# Designing a minibinder against a Bacillales virulence associated protein

The target is a virulence associated protein from Bacillales, or possibly one domain of it.

Target sequence: MNIHSLKNEISQVDGWYHKLIFIVDRNEQFHTRIPLLDDYEKVNVNRVLSEGLISVPKQKYPMYIDELLEKVLKSKENIYILQHNDILFDPVLQTNPVRLLENLSKTYKLIVEWPGRYVDGRLIYAEYGHPEYFVSGDFEGKVYIK

Starting minibinder sequence: DEIDEDVDKKAELLFEAAKERGRVSEEDLIEKAEELAKKYGMSEEVMVLYFFRQVKRFMARYGIRFR

All structures and effects on binding described here are a model's predictions, and none has been measured.

## Helix 3 and the loop that follows it

The first candidate combines A60V and I64M. The binder's A60, on helix 3, rests against target Y125, while I64, in the following loop, only grazes target H130.

By the model, this candidate is far more likely to bind, and it becomes the running best. V60 reaches both Y125 and A126 on the target, whereas M64 finds no lasting partner. Valine probably fills space that alanine leaves empty, although the paired edits cannot be credited separately.

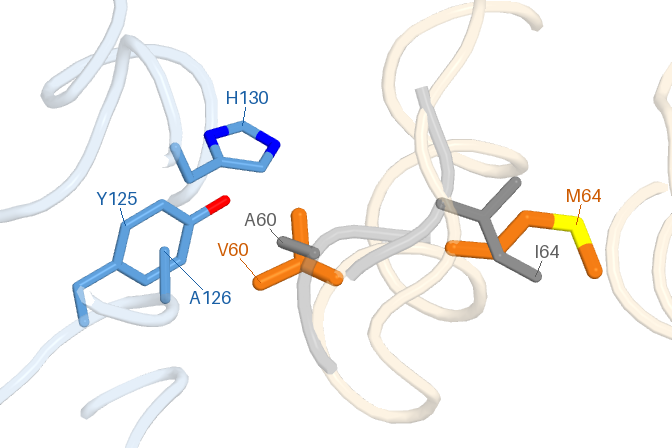
A60V and I64M beside target Y125, A126 and H130, with old side chains in gray, new ones in orange and target residues in blue. Each close-up shows one of several predicted models, with close polar atoms joined by dashes; some don't hold up in repeat predictions, and the text doesn't count them.

The next candidate makes R57I and V60I on helix 3. The binder's R57 lies against target F30, H84 and D86 and hydrogen-bonds to H84; V60 sits on Y125 and A126.

The pair is predicted to be deleterious and is dropped. I60 extends to target H130, but I57 keeps only F30 and D86. Isoleucine cannot replace arginine's hydrogen bond or complement an aspartate's charge, which may outweigh any added packing.

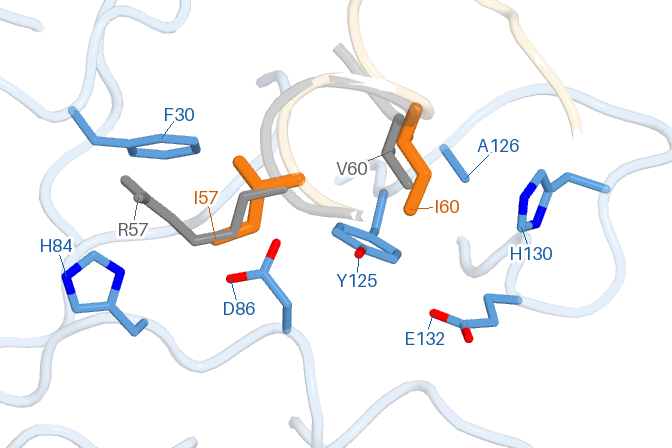
R57I and V60I with target F30, H84, D86, Y125, A126 and H130.

R53L edits the middle of helix 3, where the binder's arginine packs against target N46, I87 and D90 and forms salt bridges with D90 and E132.

The model predicts a beneficial effect, so L53 joins the running best. Leucine keeps N46 and I87 while giving up the salt bridges, and binder V46 and L49 now meet target S50. Surface salt bridges often contribute little because water competes for the charges, and a smaller, uncharged side chain may let the helix settle more comfortably.

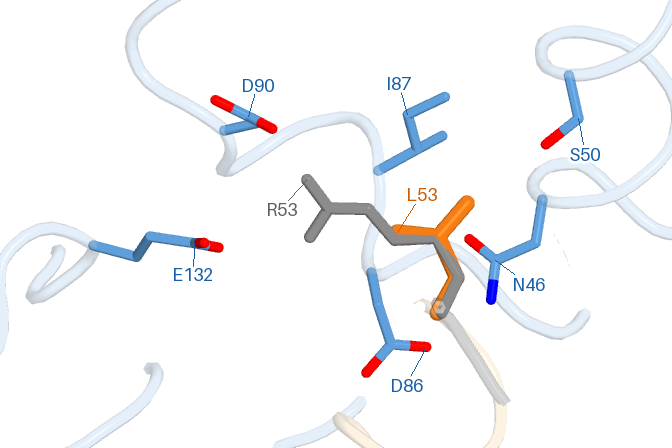
R53L among target N46, S50, I87, D90 and E132.

## Helix 1 and the length of helix 3

I3Y and D8L both alter helix 1, where the binder's I3 brushes target R47 and D8 brushes target H84.

This candidate is less likely to bind, by the model, and is set aside. Y3 packs against R47 and hydrogen-bonds to it, and L8 meets H84. However, binder D4 loses its hydrogen bond to target N44, and binder R61 loses its bond to the backbone of target E28. The new contacts may come at the expense of existing ones.

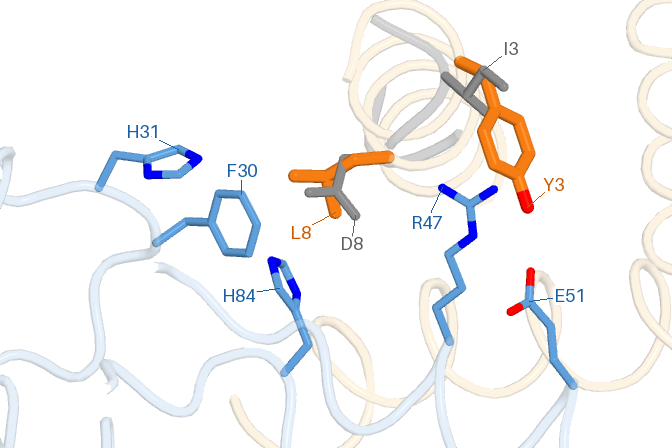
I3Y and D8L near target F30, H31, R47 and H84.

R57K keeps the positive charge of a binder residue that packs on target F30, H84 and D86, with a hydrogen bond to H84 and a salt bridge to D86.

The edit is predicted to be harmful, and arginine stays. K57 holds only the hydrogen bond to H84. Lysine lacks arginine's broad, flat guanidinium group, which may explain why it covers less of this patch.

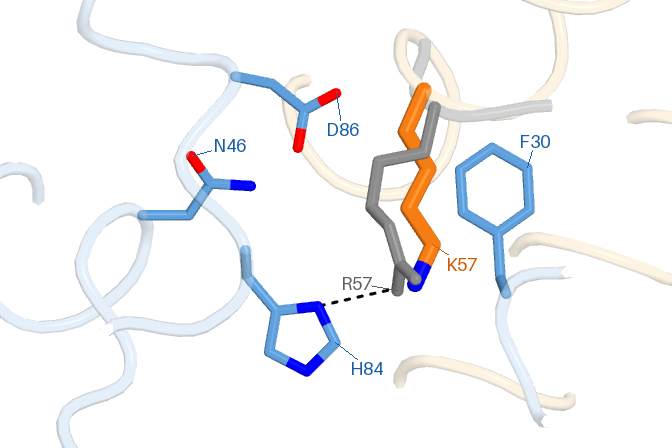
R57K facing target F30, H84 and D86.

The following candidate pairs L49M on helix 3 with R65Y in the terminal loop. The binder's L49 touches target S50, and R65 lies on target H130 while hydrogen-bonding to the backbone of G129.

Together the edits are predicted to be helpful, and both enter the running best. M49 spans target S50 and I54, while Y65 gives up the backbone bond and rests on H130 and P131. Flexible methionine can reach a hydrophobic neighbor, and aromatic rings pack well against histidine and proline, so either edit could account for the gain.

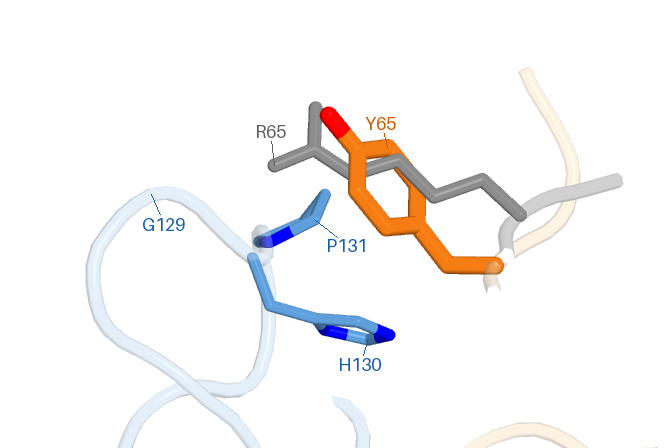
R65Y beside target G129, H130 and P131.

V46A and R61K act at opposite ends of helix 3. The binder's V46 contacts target S50, E51 and I54, and R61 contacts target F30 and P115.

The model finds this candidate less likely to bind, so neither edit is kept. A46 loses S50. K61 retains F30 but exchanges P115 for packing and a backbone hydrogen bond at target E28. Thinner packing at either position is a plausible cause.

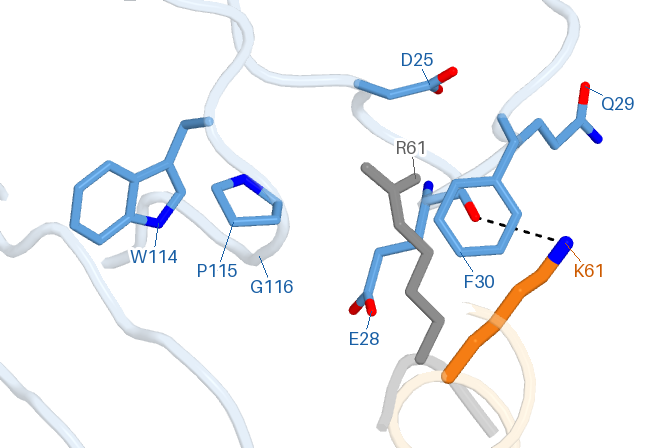
R61K with target E28, Q29, F30 and P115.

## The surface around target N44 and N46

D4S and Y50F change binder residues that each hydrogen-bond to target N44. D4 also forms a salt bridge with target R47, and Y50 packs along N44, N46 and R47.

The predicted effect is neutral, leaving the running best unchanged. S4 hydrogen-bonds to R47, and F50 preserves the tyrosine's packing. Neither bonds to N44, which suggests that the ring at position 50 matters more than its hydroxyl.

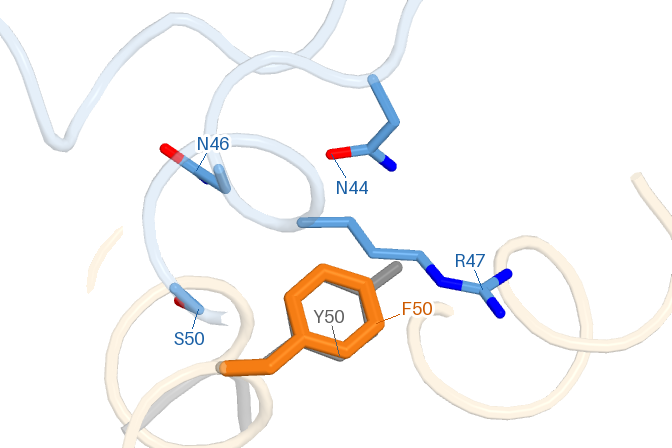
Y50F against target N44, N46, R47 and S50.

Q54S shortens a helix 3 side chain that hydrogen-bonds to target N46 and H84.

This edit is predicted to be deleterious and is not adopted. S54 makes no persistent contact with the target. Serine is polar too, but it is probably too short to reach the partners that glutamine's amide bridges.

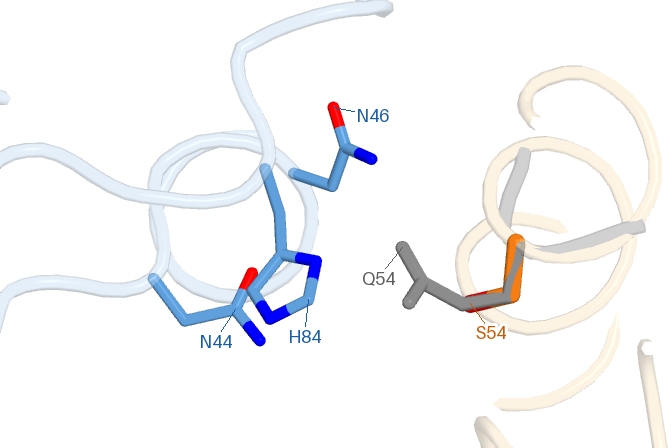
Q54S near target N44, N46 and H84.

L53A trims the binder leucine that lies against target N46 and I87.

The model predicts a harmless change, and the running best keeps leucine. A53 touches only N46, while binder K56 gains a salt bridge to target D90. Since alanine does about as well, the earlier benefit of R53L may owe more to removing arginine than to leucine's packing.

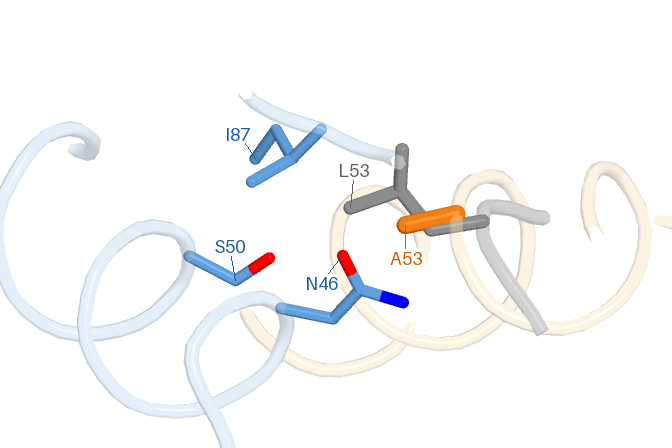
L53A beside target N46, S50 and I87.

## Target R47 and the F30 patch

I3M is now combined with R57K. The binder's I3 skims target R47, while R57 packs on target F30, H84 and D86 and hydrogen-bonds to H84.

This candidate is about as likely to bind as the running best, by the model, and does not replace it. M3 remains marginal, and K57 keeps both the H84 bond and, this time, contact with F30. That contact may explain why lysine is tolerated here, but I3M and the intervening L49M and R65Y complicate the comparison.

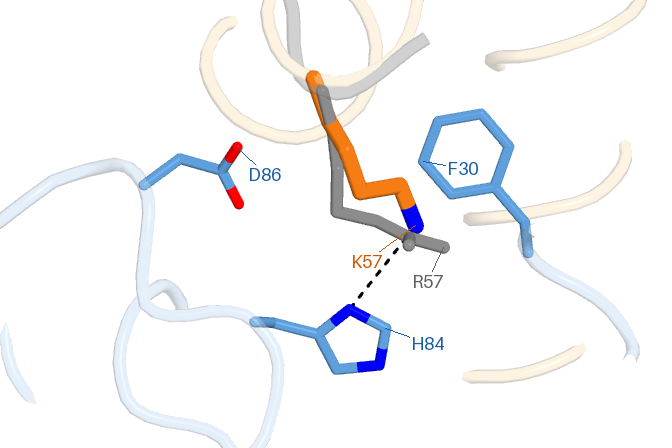
R57K with target F30, H84 and D86.

Another candidate joins D4G with R57M. The binder's D4 bonds to target N44 and pairs with R47, and R57 occupies the target's F30, H84 and D86 patch.

The combination is predicted to be severely deleterious and is discarded. G4 hardly reaches R47. M57 packs on H84 and D86 without the hydrogen bond or the F30 contact, and binder Q54 also loses its bond to H84. Polar anchoring probably weakens at both sites, and glycine may also destabilize helix 1.

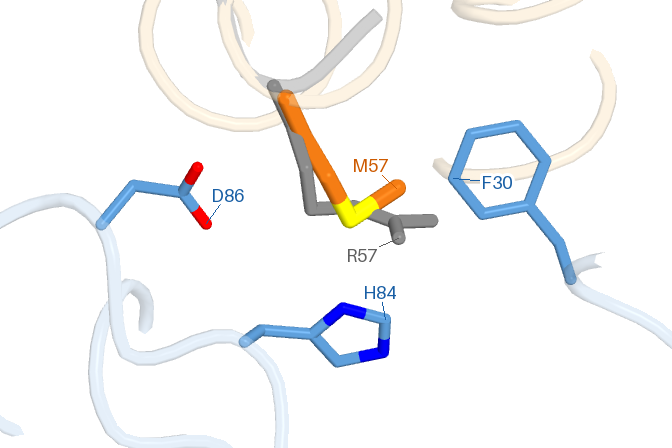
R57M beside target F30, H84 and D86.

M42Y changes the loop before helix 3, where the binder's methionine makes only glancing contact with target R47 and E51.

The edit is predicted to be neutral and is not carried forward. Y42 hydrogen-bonds to R47, but binder R57, F58 and R61 all lose their packing on target F30. The gains and losses may cancel, and F30 contact is evidently not a strict requirement in the model.

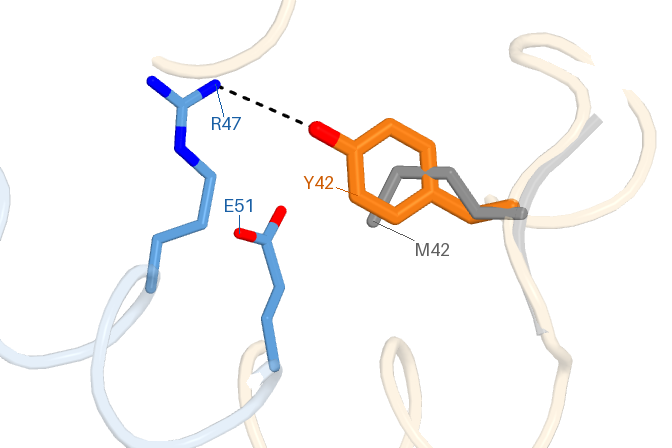
M42Y near target R47 and E51.

D1V and I3L alter the binder's N-terminus, where D1 forms a salt bridge with target R47 and I3 only grazes it.

The model rates the pair as harmless, and the running best stands. V1 has no stable contact, and L3 is as peripheral as isoleucine. A salt bridge from a mobile chain end probably adds little.

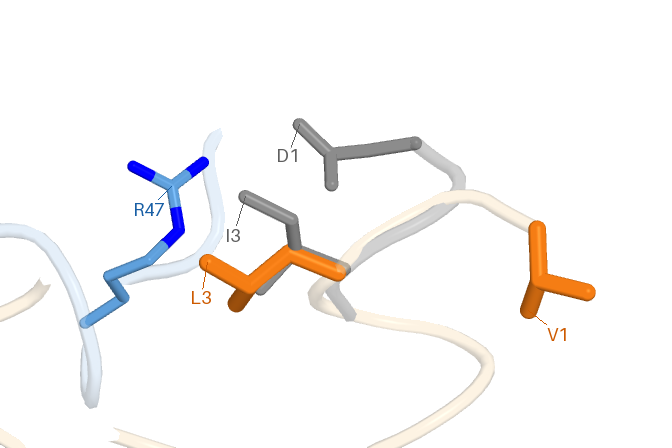
D1V and I3L beside target R47, with the old binder laid onto the new pose.

R57N comes together with Y65R. The binder's R57 covers target F30, H84 and D86, and Y65 lies on target H130 and P131.

These edits are predicted to be harmful and are left out. N57 packs on D86 and hydrogen-bonds to it but misses F30 and H84, while R65 has no lasting partner. Asparagine's short reach, the missing aromatic ring, or both could be responsible.

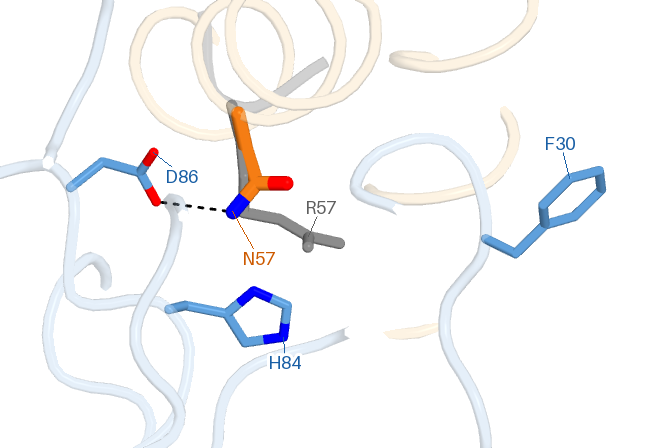
R57N facing target F30, H84 and D86.

## The flanks near target H31 and I54

D8Y and E45Y each replace an acidic binder residue with tyrosine. D8, on helix 1, lightly touches target H84, and E45, on helix 3, packs against target I54.

By the model, this candidate is much less likely to bind, and it is rejected. Y8 reaches target F30 and H31, and Y45 stays on I54. The contacts do not explain so large a decline.

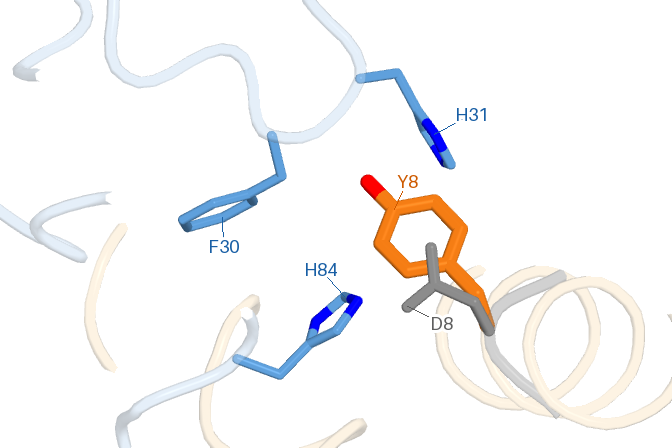
D8Y with target F30, H31 and H84.

E45R reverses the charge of the binder glutamate that rests on target I54.

The predicted effect is neutral, so E45 remains. R45 preserves the packing and adds a hydrogen bond to the backbone of I54. The sign of the charge seems to matter little here, perhaps because both side chains can pack through their aliphatic portions.

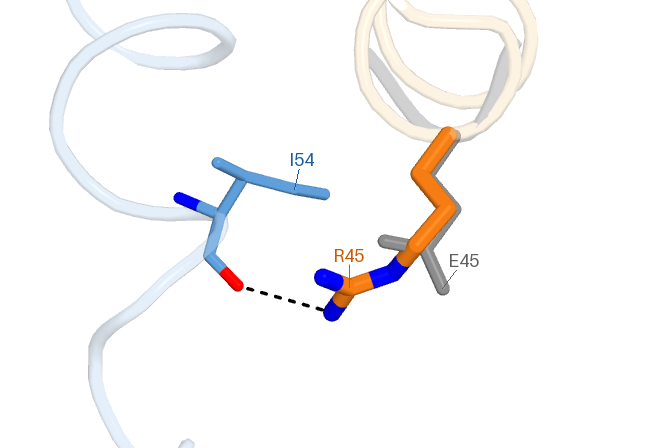
E45R against target I54.

## The resulting design

The best design overall carries L49M, R53L, A60V, I64M and R65Y. The model is confident in its interface and considers it far more likely to bind than the starting design.

Final sequence: DEIDEDVDKKAELLFEAAKERGRVSEEDLIEKAEELAKKYGMSEEVMVMYFFLQVKRFMVRYGMYFR

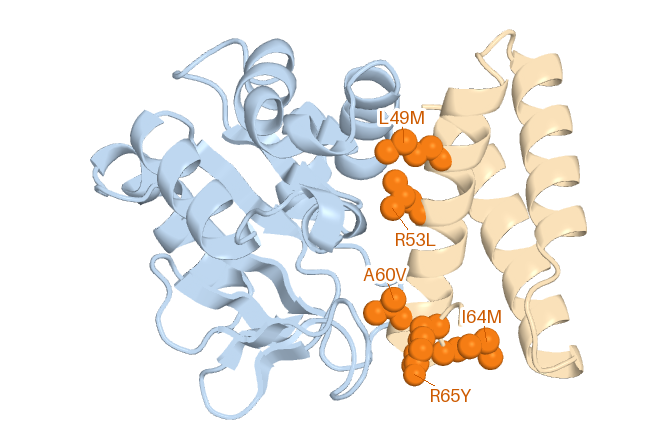
The final complex, with the target in pale blue, the binder in pale orange and side chains that differ from the start as orange spheres.

## What this target wants from a binder

The predictions favor a helix with a polar center and well-fitted packing on either side. At the center, binder position 54 favors glutamine, long enough to bridge target N46 and H84. Position 57 favors arginine against target F30, H84 and D86; lysine gives mixed results, and isoleucine, methionine and asparagine appear only in poorer candidates.

On one side, the favored design places V46 and M49 against target S50 and I54, and an aromatic ring at position 50 along target N44, N46 and R47. Position 53 does better with leucine or alanine than with arginine. On the other side, V60 meets target Y125 and A126, R61 meets F30, and Y65 covers H130 and P131. The choices at 46, 49, 60, 61 and 65 rest on paired edits and are therefore less certain.

The predictions argue against shortening Q54 to serine or stripping polar groups from positions 4 and 57 together. They also suggest caution with bulky residues at position 8, which occur only in candidates less likely to bind. Extra hydrogen bonds from positions 42 and 45 bring no predicted gain, so preserving the center takes priority over adding contacts at the rim.